The target was the cell division protein SepF, or a domain of it: MVLERIFGKSLKDVEEEDEEYIDFNKIIEKPKNVEGKMEIKIEKLLEFRDAEKIQREVREGKIVLAETEELKEKDIGELKRAIERIKKTIIAIDGDIVMGPKSILIVCPGSVVISRRK

The starting binder was a 69-residue minibinder: SEPSKEELEEMIEEAIETLRELLREQARLAAAAGGEESRREIARLREEIQEYARILLRLIRRYKEAESS

The two are predicted to dock like this:
């Protein structure tokens, strides 16, 4: 397994005093929205209706990693509509949403700071 | 010295795979309904999941910044 090797090297760069990457560590040291129990759920977004489950989980304060590749291949229009529905919740709770690699949609609640509003 | 967008993607993928493995193991232990040893291991896994979640969030922020640049 090479995970420790890769993450260790890059994470040390981010955590150790690279001023550009240390920003996350400093933000994480800020109190509330980075502490506490961060729950993560991995879900499959297979149809538009699955958006409701993701919305509920993110309102509960969970980080949701949604696999979208299958829906994207099947019906990209439906995927876009599902993402738009999830975005309504994200706006309401001041959260964040990012399409990551491998079509993994990353959805974060407002208690978790990814983007900056400072 | 900054990771490229592609390097960040690789790191994000690995963080997600690590989280997937940790979550799967935690669920396995919870389903086994073990005794105190299982509960202690579940708590340890929870701490690891927290650490990797923080790592993932930092990587995602950098990824968004690289995408905007």
């Amino acid at each position: 397994m090479v995970l420790e090797r890769i993450f260790g090297k890059s994470l040390k760069d981010v955590e150790e005093e690279d001023e550009e990457y240390i920003d996350f560590n400093k933000i994480i040291e800020k109190p509330k929205n980075v502490e506490g129990k961060m729950e993560i759920k991995i879900e499959k977004l297979l149809e538009f209706r699955d958006a409701e489950k993701i919305q509920r989980e993110v309102r509960e304060g969970k980080i949701v990693l949604a696999e979208t590749e299958e829906l994207k291949e099947k019906d990209i229009g439906e995927l876009k509509r599902a993402i738009e529905r999830i975005k309504k919740t994200i706006i309401a709770i001041d959260g964040d949403i990012v399409m990551g690699p491998k079509s993994i949609l990353i959805v974060c609640p407002g208690s978790v700071v990814i983007s900056r509003r400072k | 010295s900054e990771p490229s967008k592609e390097e960040l993607e690789e790191m994000i993928e690995e963080a997600i795979e690590t989280l997937r493995e940790l979550l799967r193991e935690q669920a396995r232990l919870a389903a086994a309904a073990g005794g105190e040893e299982s509960r202690r291991e579940i708590a340890r896994l929870r701490e690891e999941i927290q650490e990797y979640a923080r790592i993932l969030l930092r990587l995602i922020r950098r990824y968004k910044e690289a995408e905007s640049s």

The binder's two helices lay against target strands bearing hydrophobic residues such as Ile40, Ile42, Leu65 and Ile106, bordered by loops carrying Lys37, Met38 and Lys102. All structures and outcomes here were computed, and none was measured in an assay.

## Round 1

The bottom line on E9F+Q50F was much poorer predicted binding, with no reliable pose. Binder Glu9 had rested on target Pro101, while Gln50 had touched Lys37 and hydrogen-bonded to the target's Met38 backbone. Phenylalanine's side chain cannot make that bond, though either replacement could have been responsible.

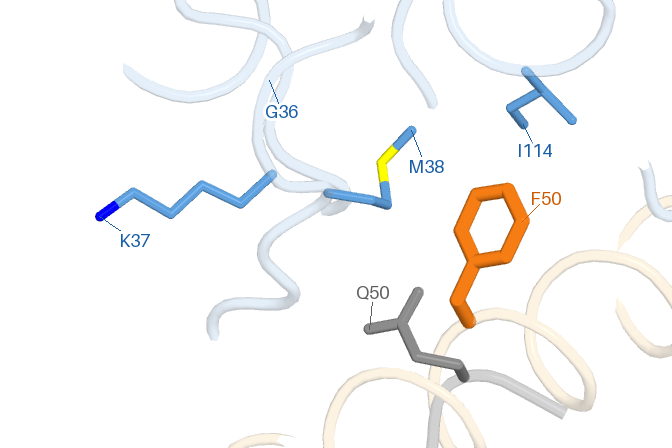
Q50F near target Gly36, Lys37 and Met38, with the old side chain gray, the new one orange and target residues blue. Each close-up shows one of several predicted models, with close polar atoms joined by dashes; the text goes by what most predictions agree on, which may be fewer bonds.

## Round 2

From what the model said, E51R+R62E likely had little effect on binding. The pose shifted, but neither position held steady contact with the target before or after, which probably explains why both charges could be reversed.

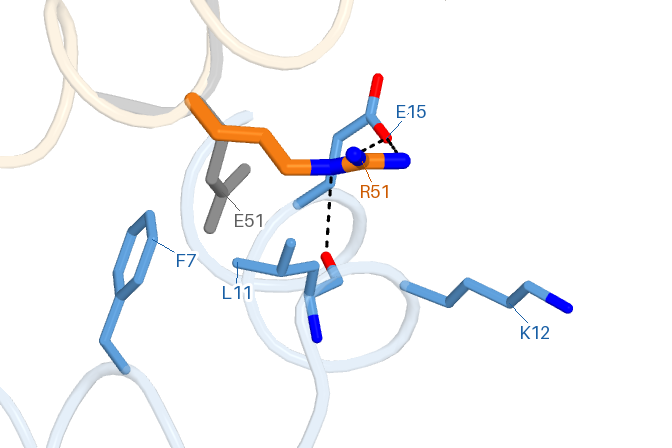
E51R near target Leu11, Lys12 and Glu15, with the old binder laid onto the new pose.

## Round 3

In summary, I16G+R46A+I55E was a large predicted setback that left no trustworthy pose. Binder Ile16 had packed against target Leu65 and Ile104, and Ile55 against Leu11; Arg46 had no steady partner. Glycine removes the side chain and destabilizes helices, while glutamate suits a greasy contact poorly, so either could have hurt.

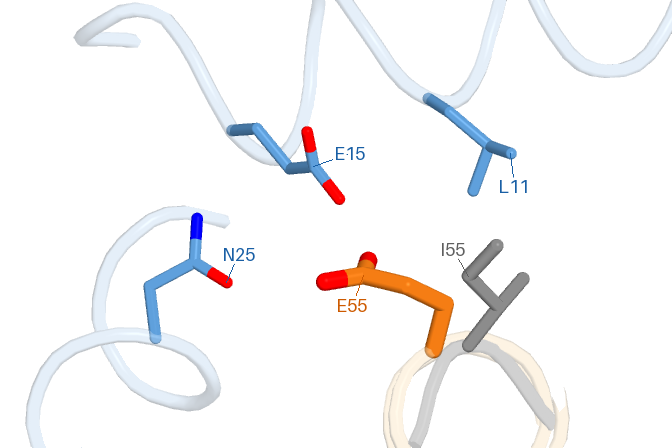
I55E near target Leu11 and Glu15, with the variant laid onto the earlier pose.

## Round 4

Next to the working design, the E9D+I55R variant was predicted to bind far worse, and its placement was uncertain. The shorter aspartate may have missed target Pro101, or arginine may have spoiled the hydrophobic contact with target Leu11.

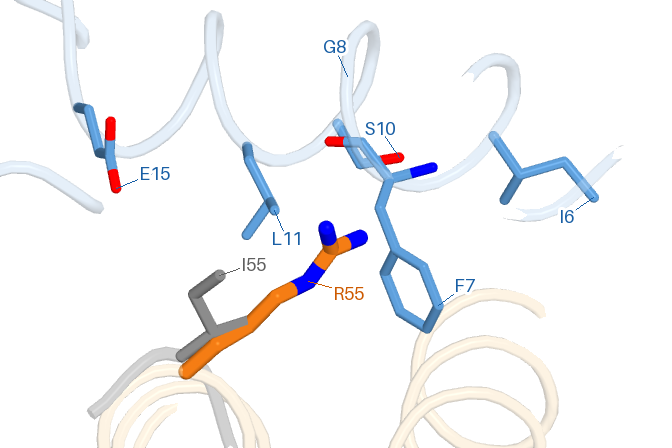
I55R near target Phe7, Leu11 and Glu15, with the variant laid onto the earlier pose.

## Round 5

For E2R, the bottom line was essentially unchanged predicted binding. Glu2, in a binder loop, had no steady partner, whereas arginine formed a salt bridge with target Glu17. An ion pair this peripheral may be worth little.

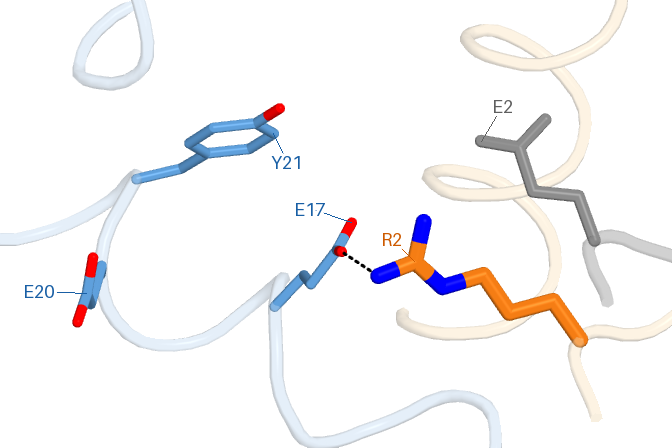
E2R near target Glu17, Glu20 and Tyr21.

## Round 6

According to the model, L56F likely enhanced binding, and it entered the working design. Binder Leu56 had touched target Leu65; phenylalanine kept that contact and reached Ile106 too. The pose shifted, separating binder Ile16 from Leu65 and Gln50 from target Met38, but the larger ring's coverage of the hydrophobic strands apparently outweighed those losses.

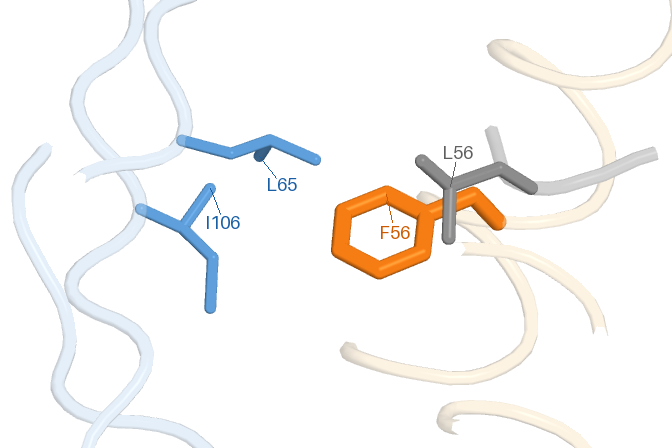
L56F beside target Leu65 and Ile106.

## Round 7

R54I+L57E amounted to a major predicted setback, with no dependable pose. Binder Arg54 had only grazed target Met38, whereas Leu57 had nestled against Ile63, Val112 and Ile114. Putting a charge among those nonpolar side chains was the likelier cause, though it was not tested alone.

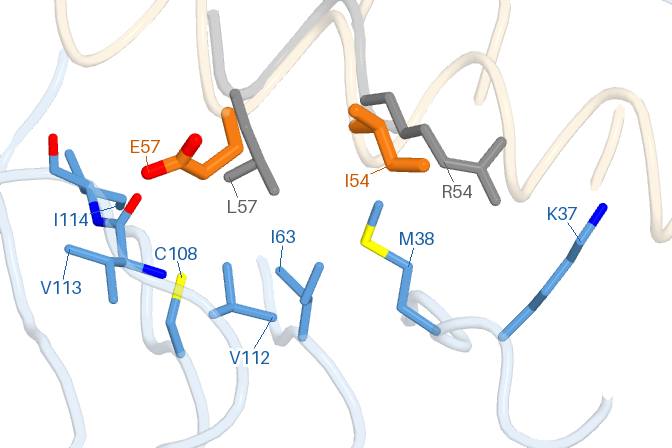
R54I and L57E near target Met38, Ile63, Val112 and Ile114, with the variant laid onto the earlier pose.

## Round 8

Compared with the working design, the A53L variant was expected to bind equally well. Leucine added target Met38 to alanine's contact with Ile40. In the shifted pose, binder Tyr63 and Lys64 gained target Val98 and Asp96 respectively, but Leu19 lost Ile40, so gains and losses may have cancelled.

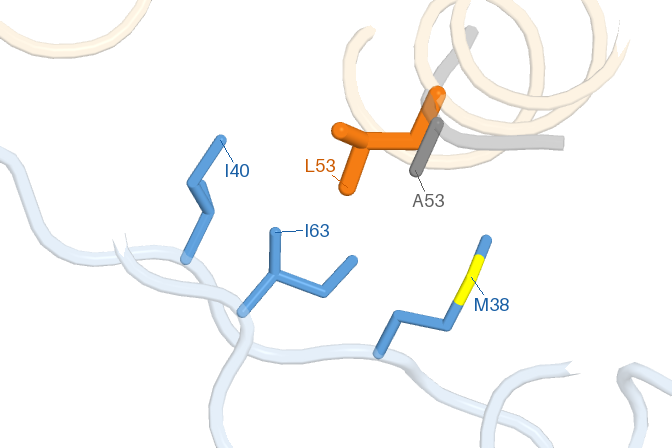
A53L beside target Met38, Ile40 and Ile63.

## Round 9

The verdict on E13K+F56Y was far poorer predicted binding, without a credible pose. Binder Glu13 had formed a salt bridge with target Lys102, which lysine would be expected to repel. Tyrosine, meanwhile, would bring a polar hydroxyl toward target Leu65 and Ile106. Either could explain the result.

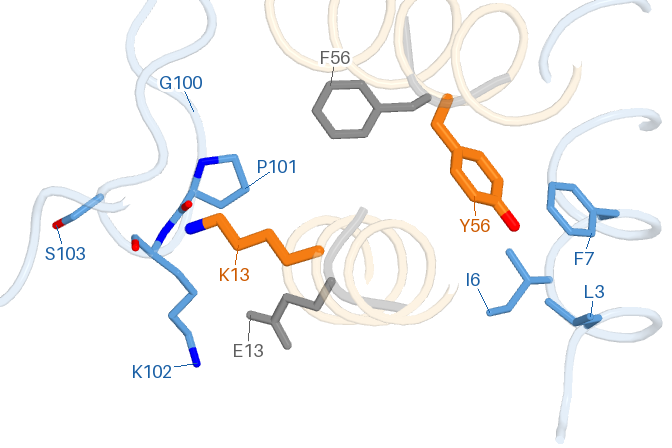
E13K and F56Y near target Phe7, Pro101 and Lys102, with the variant laid onto the earlier pose.

## Round 10

By the model's account, I60H likely diminished binding severely, and no convincing pose emerged. Binder Ile60 had sat against target Ile106 and Ile114. This lone replacement suggested that histidine's flat, polar ring was a poor substitute for a branched hydrocarbon there.

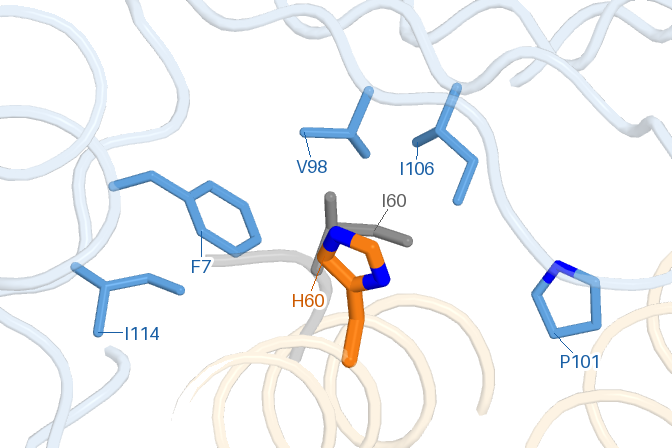
I60H near target Val98, Ile106 and Ile114.

## Round 11

Overall, T18F+E47L was a neutral change in the predictions. Binder Thr18 had brushed target Leu3, and neither new side chain found a steady partner, so the added hydrophobic surface seemingly went unused. As the pose moved, binder Gln50 regained target Met38 and Ile55 lost Leu11.

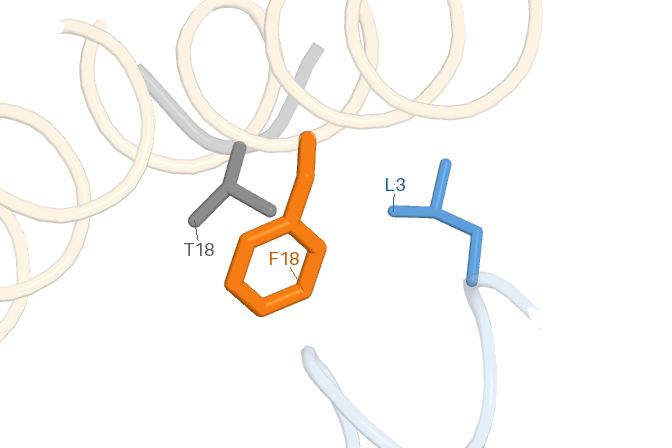
T18F near target Leu3.

## Round 12

Set against the working design, the I12L+E14Y+T18F variant was predicted to bind much worse. Binder Leu12 kept isoleucine's contact with target Pro101, but Tyr14 lost glutamate's contact with Ile6, and Phe18 again found nothing.

The shifted pose brought binder Tyr63 onto target Val98, but pulled Glu9 off Pro101 and Ile55 off Leu11. It also placed binder Arg46 near the like-charged target Lys37. No single replacement could be blamed.

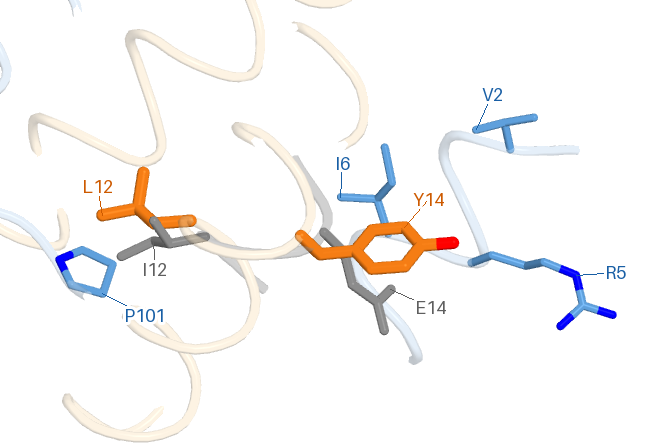
I12L and E14Y near target Arg5, Ile6 and Pro101.

## Round 13

The bottom line on E13L+Y63W was improved predicted binding, and both replacements joined the working design. Binder Leu13 gave up the salt bridge but still lay against target Lys102, whose long hydrocarbon stem can suit a leucine. In a shifted pose, Trp63 covered target Gly100 as well as the Pro101 that tyrosine had touched. Broader packing on this loop plausibly helped, though the credit could not be divided.

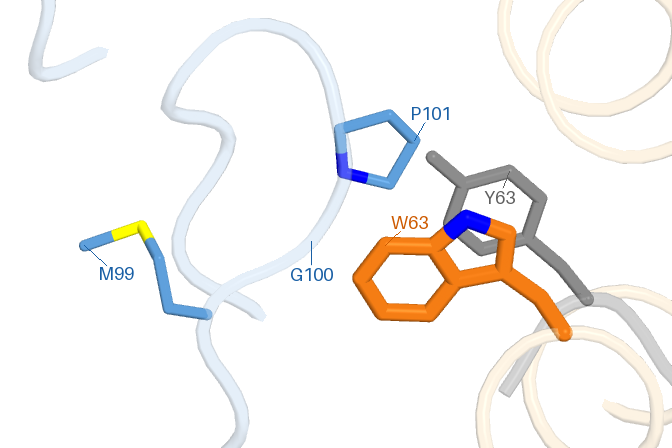
Y63W beside target Met99, Gly100 and Pro101.

## Round 14

From what the model said, R20H likely weakened binding. Histidine preserved the binder's contact with target Ile42 but lost arginine's salt bridge to Glu67. Being shorter and mostly uncharged, it probably could not do both jobs.

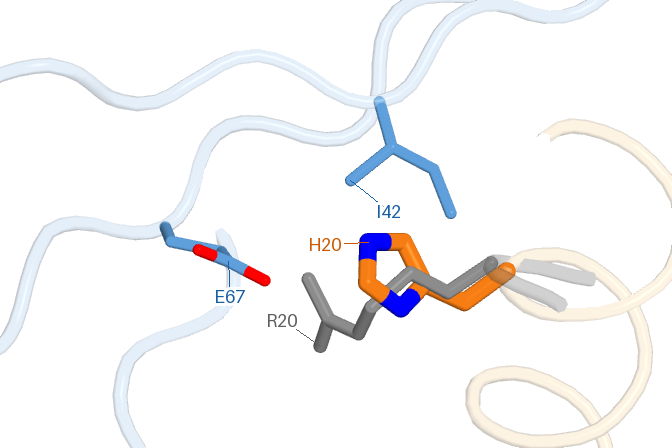
R20H beside target Ile42 and Glu67.

## Round 15

In sum, A15L+R20Q+L57E was a large predicted setback, with no reliable placement. Binder Ala15 had only skimmed target Ile6. Glutamine could not keep Arg20's salt bridge to target Glu67, and Glu57 again put charge into a hydrophobic spot, here lined by target Met38, Val112 and Ile114. Both may have contributed.

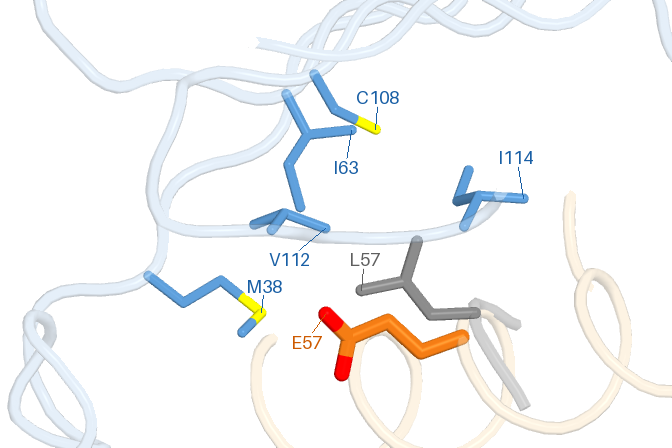
L57E near target Met38, Val112 and Ile114, with the variant laid onto the earlier pose.

## Round 16

Next to the working design, the E37R+Q50D+R54K variant was modelled to bind about equally well. Binder position 37 stayed unengaged, and Lys54 touched target Met38 as arginine had. Asp50 traded packing on Met38 for a hydrogen bond to its backbone and contact with Lys37. The pose shifted and added contacts, including a salt bridge from binder Glu47 to target Lys37; why these brought no gain was unclear.

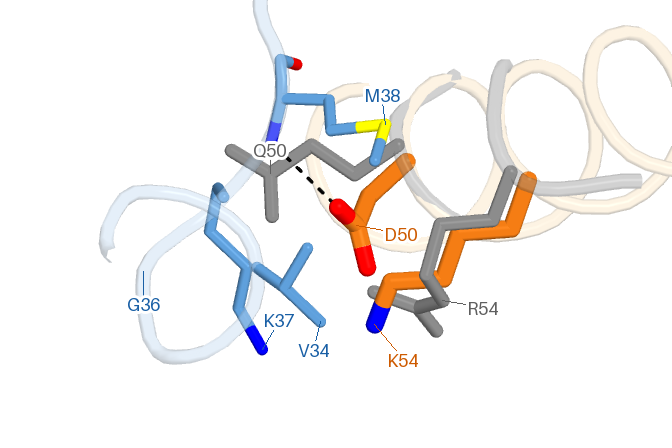
Q50D and R54K near target Lys37 and Met38, with the old binder laid onto the new pose.

## Round 17

The upshot of I16V+Q50S+K64L was improved predicted binding, and the working design took on all three. Binder Val16 retained target Ile104, and Leu64 retained Val98, arguably a better partner for leucine than for lysine. Ser50 kept target Met38 while adding a hydrogen bond to its backbone and contact with Lys37.

Binder Glu47 also paired with target Lys37 and Arg54 bonded to the Gly36 backbone, although Leu57 lost Ile114. A small serine may have let this loop settle closer, but similar contacts had brought no gain in round 16, and no replacement was isolated.

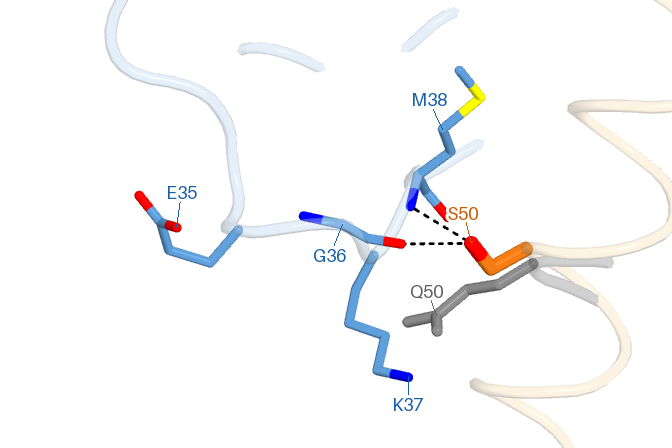
Q50S beside target Gly36, Lys37 and Met38.

## Round 18

In the model's view, R54K likely left binding unaffected. Lysine kept the binder's contact with target Met38 but dropped the hydrogen bond to Gly36, suggesting that this bond contributed little.

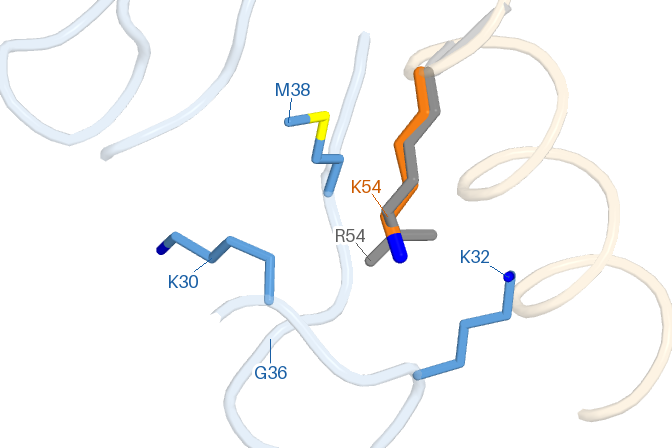
R54K near target Gly36 and Met38, with the old binder laid onto the new pose.

## Round 19

S1N came out as a neutral change in the predictions. Neither serine nor asparagine at the binder's tip made steady contact with the target, so there was presumably little to gain or lose.

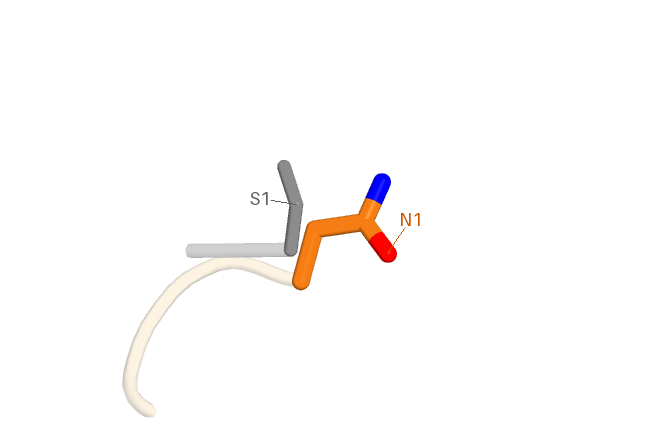
S1N, with no target residue close enough to be drawn.

## The design and its target

The best design carried E13L+I16V+Q50S+L56F+Y63W+K64L. It had a confidently modelled interface and was predicted to bind far better than the starting binder.

Its sequence was: SEPSKEELEEMILEAVETLRELLREQARLAAAAGGEESRREIARLREEISEYARIFLRLIRRWLEAESS

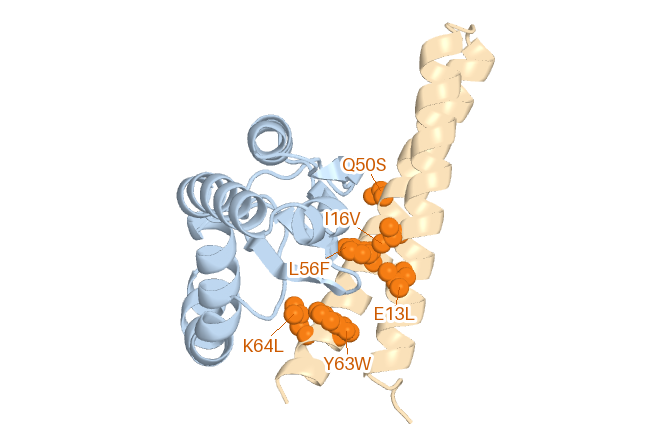
The whole final complex, with the target pale blue, the binder pale orange and side chains that differ from the start as orange spheres.

The predictions favored a hydrophobic center: binder Phe56 on target Leu65 and Ile106, Ile60 on Ile106, and Leu57 on Met38, Ile63 and Val112. On the first helix, Val16, Leu19 and Leu23 supplied aliphatic side chains for target Ile104, Ile40 and Ile42. Binder Trp63, Leu13 and Leu64 extended the packing to target Pro101, Lys102 and Val98, though they were only tested in combinations.

At the edges, the predictions favored arginine at binder position 20, reaching target Glu67. A small polar residue at 50 was compatible with bonding to the target's Met38 backbone, and either arginine or lysine served at 54.

They argued most directly against histidine at binder positions 60 and 20. With less certainty, since other replacements came along, they disfavored charge at 55 or 57, tyrosine at 56, glycine at 16, lysine at 13, phenylalanine at 50 and changes to Glu9. Replacements away from the interface brought no predicted gain.